Interviewer: What is the target, and where does the binder sit?

Designer: It is an acyl carrier protein from Rhodospirillales. The binder, an antibody Fv, is modelled against a largely acidic surface of helices and an adjoining loop.

Interviewer: The target sequence is: MEEMQNDRDSVFQDICGFLEQYNRNKVEITGSTDLNSDLNIDSVAAMDIIMEVEDRYEIDIPINLVAELRTVDDLVSAVQKQKEAG

The starting binder is: VH: EVQLLESGGGLVQPGGSLRLSCAASGFNVVFFAMSWVRQAPGKGLEWVSSIRPDIPIGYYADSVKGRFTISRDNSKNTLYLQMNSLRAEDTAVYYCARRNGFNHSGETSGGVWGQGTTVTVSS VL: QAVLTQPASLSASPGASASLTCTLRSGFNIGGKGIYWYQQKPGSPPQYLLRYYKDSEKQQGSGVPSRFSGSKDASANAGILLISGLQSEDEADYYCMISHDGIMVFGGGTKLTVL

Modelled complex:
């Protein structure tokens, strides 16, 4: 319980750091933050972020999961899923 | 055991074409990002191209864009590099490499690299 | 454009330590990058040594002695490969690499001479 929540919190913080360059309106980034509507991240920028995340964690996120991502929490969950899949 | 074996190198004239192969064993190429990296004689390592897992989206160094095409054949578990309009500066040893997974502890550390195949472009 | 810069050469004595630097161009932050190190001997392909992200997240290559270690110097925006207890077989070219936007970015390499 504690170790899995601490890992998720660490992933969340890393992702917030990656997103900060796109946070021009300086909104508070939370798990429910929508990548497109709240941060104005278009599909090209979203793919750049995904590649940064993949590089950071040495994972490959399947394109079908990428297409389903809407919020920061979705991205955190996709990362955790792929880290565990190894 | 995870292994990569490059083949298809050789001597070719400028303007010619060559297709490199990278046969994989011990894993399925469809699930990993795969790359081609080259090294010209007496020079350093240079990234050439990468392909995403699960779909055929490739990325290319500016020096090869429009001339080289990365692809894979999942039924043969093989990565390819089609090289067209070859130039003298493409002369190098070509390596294929696989991204290592975060949870892939111990057995295939730091990415898997092949032994290389030599391409010589000379008139 | 992300660029990694390494000194072209470095010399050190057997039994001493060598500190190989890999500097990331300003405008990019080494703190957010995993740094890969490769050793290459003449006539051979590159061999993976280690990856360093931070002290709690690092990976040693299979069979690579613990006298090889990675770190970062945040003030210099650089990755560091430390080789302690230098042996004559450590004489080789050393390359650093980061992955950025799905692209492998290599340094130019350092030729380490063990005198």

Designer: All structures and outcomes here are computed, not measured. Numbering runs sequentially along each chain, and binder residues carry a VH or VL label.

Interviewer: Does VH R99N give the target a stronger partner than the starting design?

Designer: No, a weaker one is predicted. VH Arg99 in CDR-H3 lies against target Glu58 and forms a salt bridge with target Asp60. Asparagine yields no reliable pose, probably because it lacks the reach and charge.

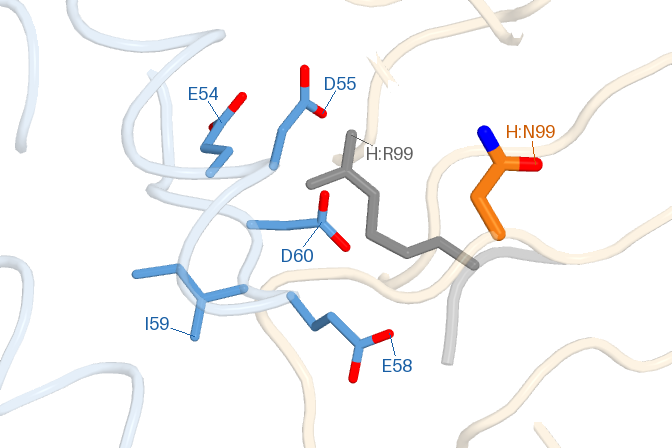
VH R99N is overlaid on the earlier pose near target Glu58 and Asp60, with the old side chain gray, the new orange and target residues blue. Only one of the repeated predictions is pictured each time, with dashes for its possible hydrogen bonds; some don't hold up in repeat predictions, and the text doesn't count them.

Interviewer: Characterise the binding outcome of VH G101N with VL R51K.

Designer: Essentially unchanged predicted binding, so neither is kept. VH Asn101 in CDR-H3 only grazes target Glu58 and Asp60, where glycine grazed Glu58. In the framework, VL Lys51 retains arginine's packing and salt bridge with target Glu58. It loses both a backbone hydrogen bond and a like-charge encounter with target Arg56, which may cancel out.

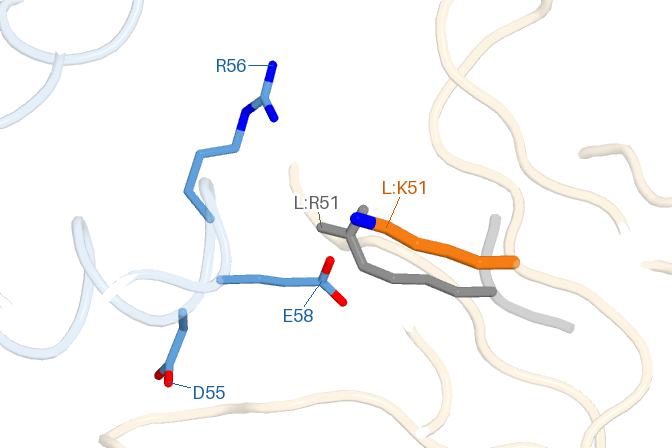
VL R51K is shown with target Asp55, Arg56 and Glu58.

Interviewer: What would you expect from VH G101N with VL S99Y?

Designer: Expect stronger binding, probably. This time VH Asn101 packs against and hydrogen-bonds to target Asp60. In CDR-L3, VL Tyr99 rests on target Asp55, which serine hardly reached. Both larger side chains may fill gaps, though neither earns sole credit. This becomes the best design so far.

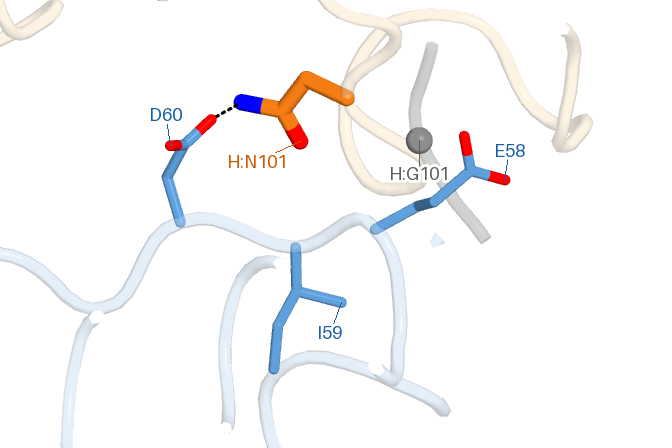
VH G101N is shown with target Glu58, Ile59 and Asp60.

Interviewer: Does VL Y36R make a stronger partner than that design?

Designer: No, an equivalent one is predicted, so tyrosine stays. This CDR-L1 position trades a hydrogen bond to target Glu58 for a salt bridge. Contacts appear elsewhere, but VH Asn101 lets go of target Asp60, possibly offsetting the gains.

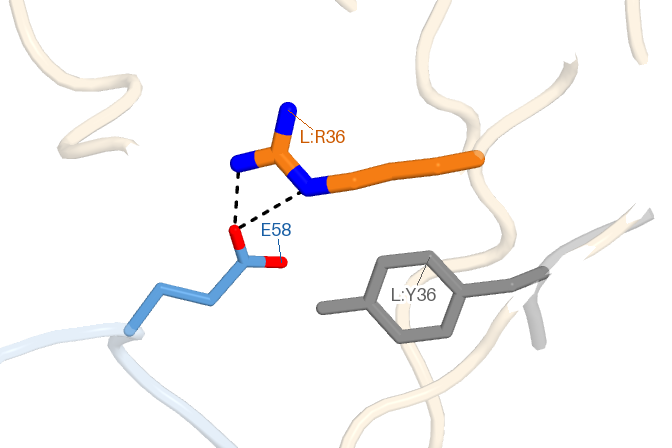
VL Y36R is shown with target Glu58.

Interviewer: Characterise the outcome of VH R52Y.

Designer: Severely impaired binding is predicted. VH Arg52 in CDR-H2 forms a salt bridge with target Glu54, hydrogen-bonds to the target's Ile61 backbone and touches its Ile63. Tyrosine cannot supply that charge pairing, which may explain why no dependable pose emerges.

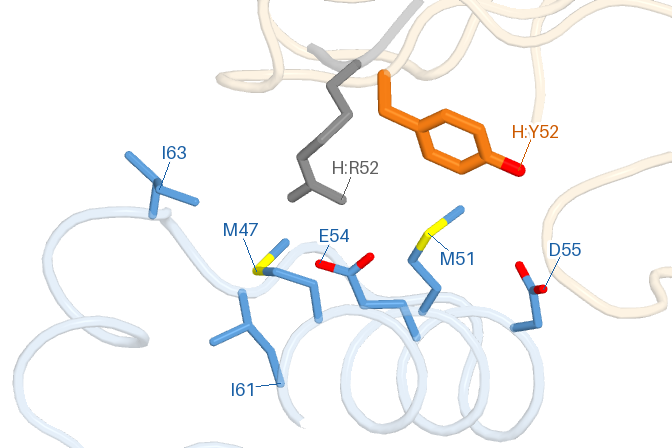
VH R52Y is shown with target Glu54, Ile61 and Ile63.

Interviewer: What would you expect from VL Y53F?

Designer: Expect roughly unchanged binding. The CDR-L2 ring still lies against target Arg56, while the hydrogen bond to it disappears, as do VH Asn101's contacts with target Asp60. The ring seems to matter more than the hydroxyl. The mutation is not kept.

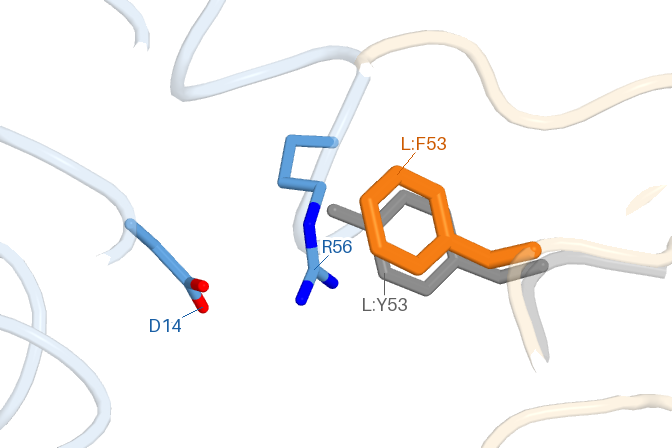
VL Y53F is shown with target Asp14 and Arg56.

Interviewer: Does VH F102D give the target a stronger partner?

Designer: Yes, a stronger one is predicted, and it carries forward. VH Phe102 in CDR-H3 touches target Lys83 and shares a backbone hydrogen bond with target Glu58. Aspartate only brushes target Glu58 and Gly86, while VH Ser109 gains a hydrogen bond to that glutamate. These contacts do not clearly explain the improvement.

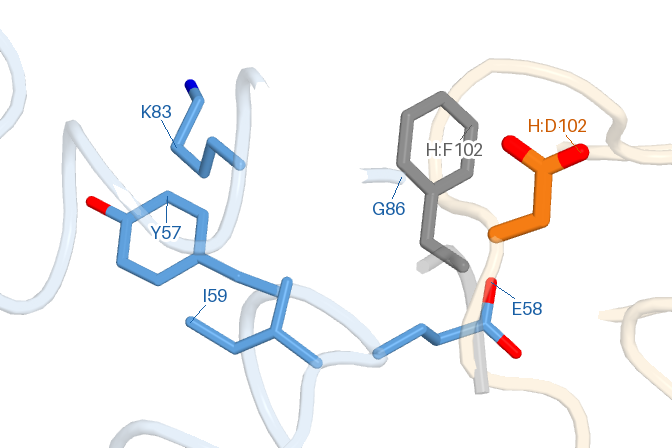
VH F102D is shown with target Glu58, Lys83 and Gly86.

Interviewer: Characterise the outcome of VH F31M with VH R99S.

Designer: Greatly impaired predicted binding, with no trustworthy pose. VH Phe31 in CDR-H1 scarcely meets target Asp60, whereas VH Arg99 now packs and pairs its charge with target Asp55. Losing arginine is the likelier cause, although this candidate does not separate the two mutations.

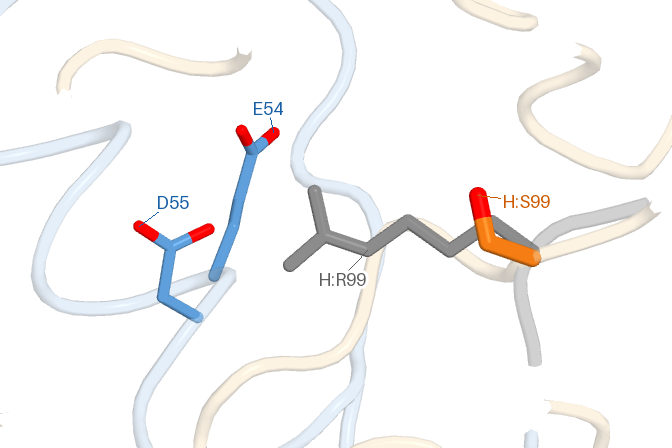
VH R99S is overlaid on the earlier pose beside target Glu54 and Asp55.

Interviewer: What would you expect from VH F31Y with VL R51S?

Designer: Expect much weaker binding, with no convincing pose. VH Phe31 is marginal to the interface, but VL Arg51 hydrogen-bonds to the backbone of target Asp55 and Arg56 and leans on target Glu58. Serine is probably too short to substitute, though the VH mutation may contribute.

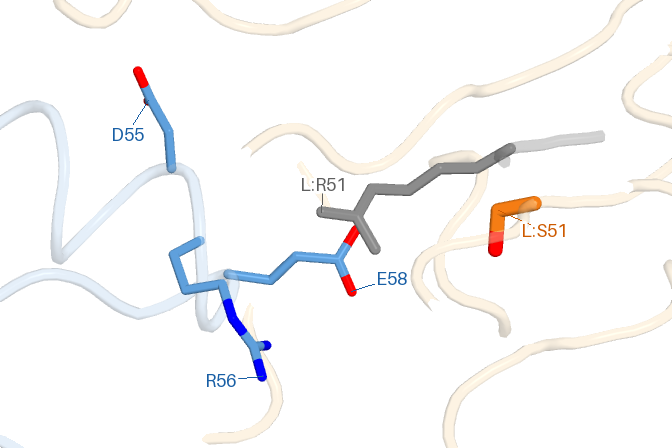
VL R51S is shown with target Asp55, Arg56 and Glu58.

Interviewer: Does VH R52I make a stronger partner than the best design so far?

Designer: No, a far weaker one is predicted, and its placement is uncertain. Isoleucine can reproduce neither arginine's salt bridge to target Glu54 nor its hydrogen bond to the target's Ile61 backbone. Since tyrosine also fails, bulk alone appears insufficient.

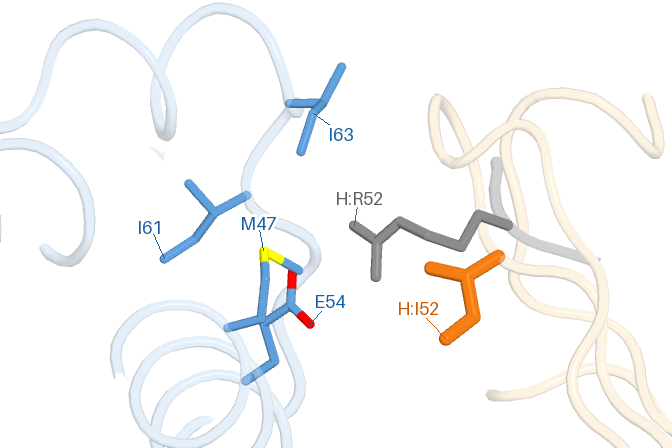
VH R52I is shown with target Met47, Glu54, Ile61 and Ile63.

Interviewer: Characterise the outcome of VH H104K.

Designer: About unchanged binding in the prediction, so histidine stays. VH His104 in CDR-H3 rests against target Glu84, while lysine finds no lasting partner. Other contacts shift both ways, but this one seems dispensable.

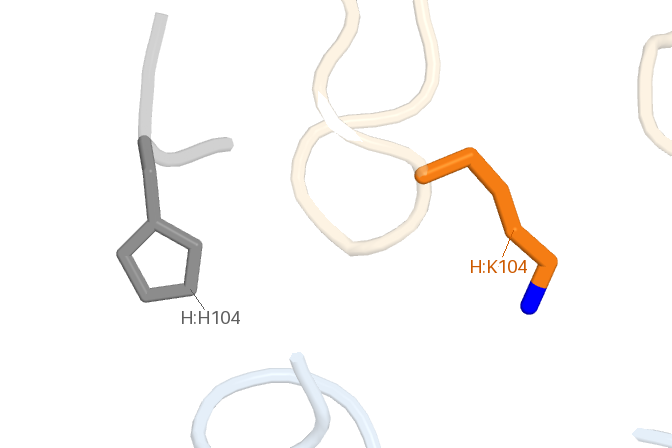
VH H104K is shown with the old binder overlaid on the new pose and no target residue near enough to draw.

Interviewer: What would you expect from VL Y99H?

Designer: Expect weaker binding, likely, so tyrosine remains. Both rings sit against target Asp55, so that contact does not explain the difference. Histidine's smaller ring may cover it less well. VH Asp102 also nears the like charge of target Glu58, though it gains a backbone hydrogen bond there.

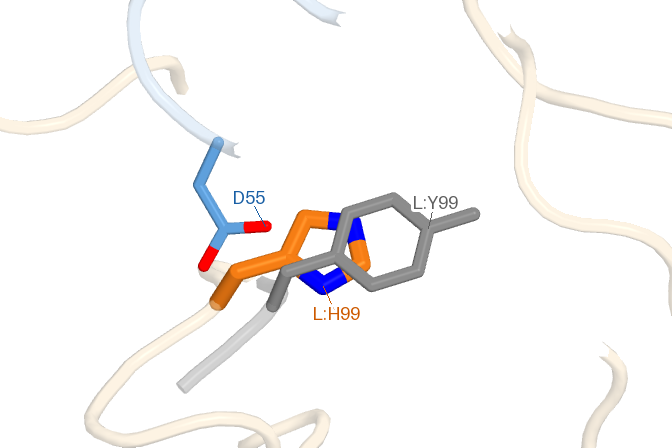
VL Y99H is shown with target Asp55.

Interviewer: Does VL D101R give the target a stronger partner?

Designer: Yes, a stronger one is predicted, and it is kept. VL Asp101 in CDR-L3 touches target Met51 but places a negative charge beside target Asp48. Arginine forms salt bridges with target Asp48 and Glu52, packing against both and Met51. It also hydrogen-bonds to target Tyr22 and, through its own backbone, target Asp55. Repulsion apparently becomes attraction.

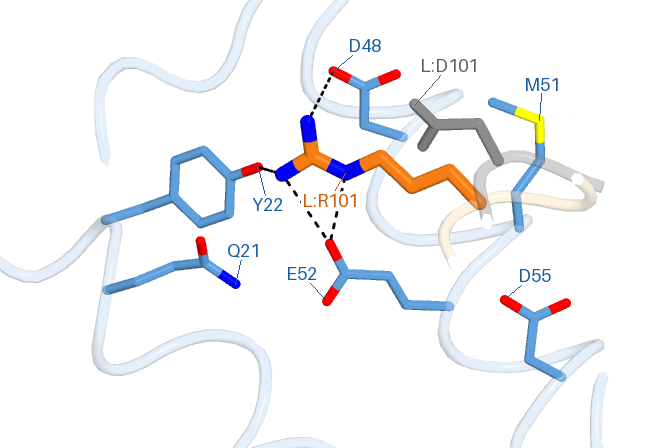
VL D101R is shown with target Tyr22, Asp48, Met51, Glu52 and Asp55.

Interviewer: Characterise the outcome of VL G32Q.

Designer: Improved predicted binding, making this the best design so far. VL Gly32 in CDR-L1 only skims target Phe18. Glutamine lies against that residue and hydrogen-bonds to the backbone of target Gly17, so its reach plausibly extends the interface.

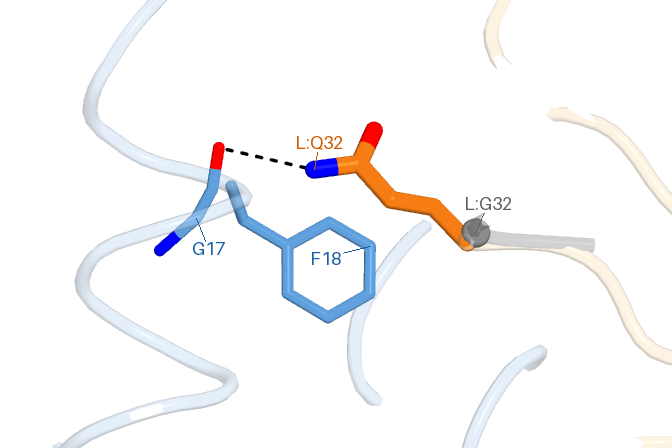
VL G32Q is shown with target Gly17 and Phe18.

Interviewer: What would you expect from VL R101W?

Designer: Expect weaker binding, likely, so arginine stays. Tryptophan preserves the packing against target Asp48, Met51 and Glu52 and the backbone hydrogen bond to target Asp55, but loses both salt bridges. VL Lys33 picks up target Glu52, while CDR-H3 contacts rearrange. Charge at VL position 101 seems to matter beyond packing.

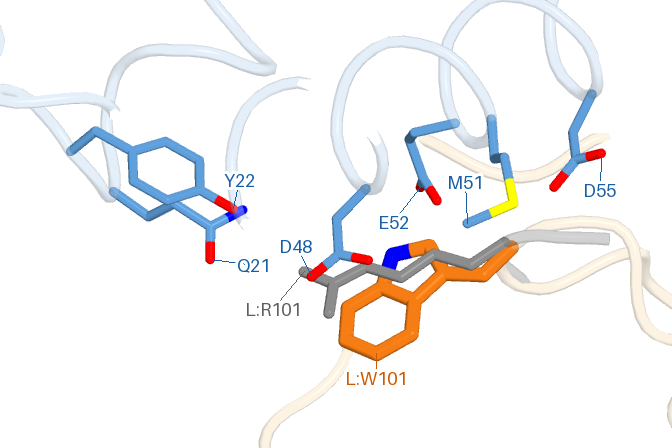
VL R101W is shown with target Asp48, Met51, Glu52 and Asp55.

Interviewer: Which candidate is best overall?

Designer: The one carrying VH G101N and F102D with VL G32Q, S99Y and D101R. Its predicted binding is far better than the starting design's, and its interface is modelled with confidence.

Its sequence is: VH: EVQLLESGGGLVQPGGSLRLSCAASGFNVVFFAMSWVRQAPGKGLEWVSSIRPDIPIGYYADSVKGRFTISRDNSKNTLYLQMNSLRAEDTAVYYCARRNNDNHSGETSGGVWGQGTTVTVSS VL: QAVLTQPASLSASPGASASLTCTLRSGFNIGQKGIYWYQQKPGSPPQYLLRYYKDSEKQQGSGVPSRFSGSKDASANAGILLISGLQSEDEADYYCMIYHRGIMVFGGGTKLTVL

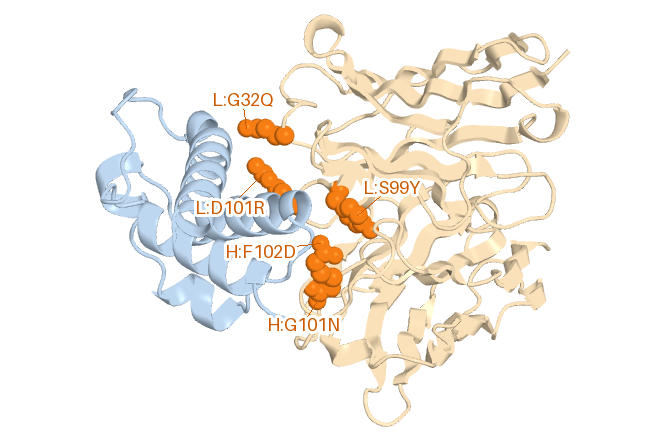
The whole final complex shows the target in pale blue, the binder in pale orange and side chains that differ from the start as orange spheres.

Interviewer: What does this target want from a binder?

Designer: The predictions favor long, positive side chains facing its acids: VH Arg52 at target Glu54, VH Arg99 at target Asp55, VL Arg101 at target Asp48 and Glu52, and VL Arg51, or perhaps lysine, at target Glu58.

Around these, they favor rings, with VL Tyr99 on target Asp55 and tyrosine or phenylalanine at VL position 53 on target Arg56. Amides supply hydrogen bonds, from VL Gln32 to the target's Gly17 backbone and, with less certain benefit, from VH Asn101 to target Asp60. Aspartate is preferred to phenylalanine at VH position 102, for unclear reasons.

They disfavor neutral replacements for those arginines, an acid facing target Asp48, and histidine at VL position 99. Extra positive charge at VL position 36 or VH position 104 brings no predicted gain, so its value depends on where it sits.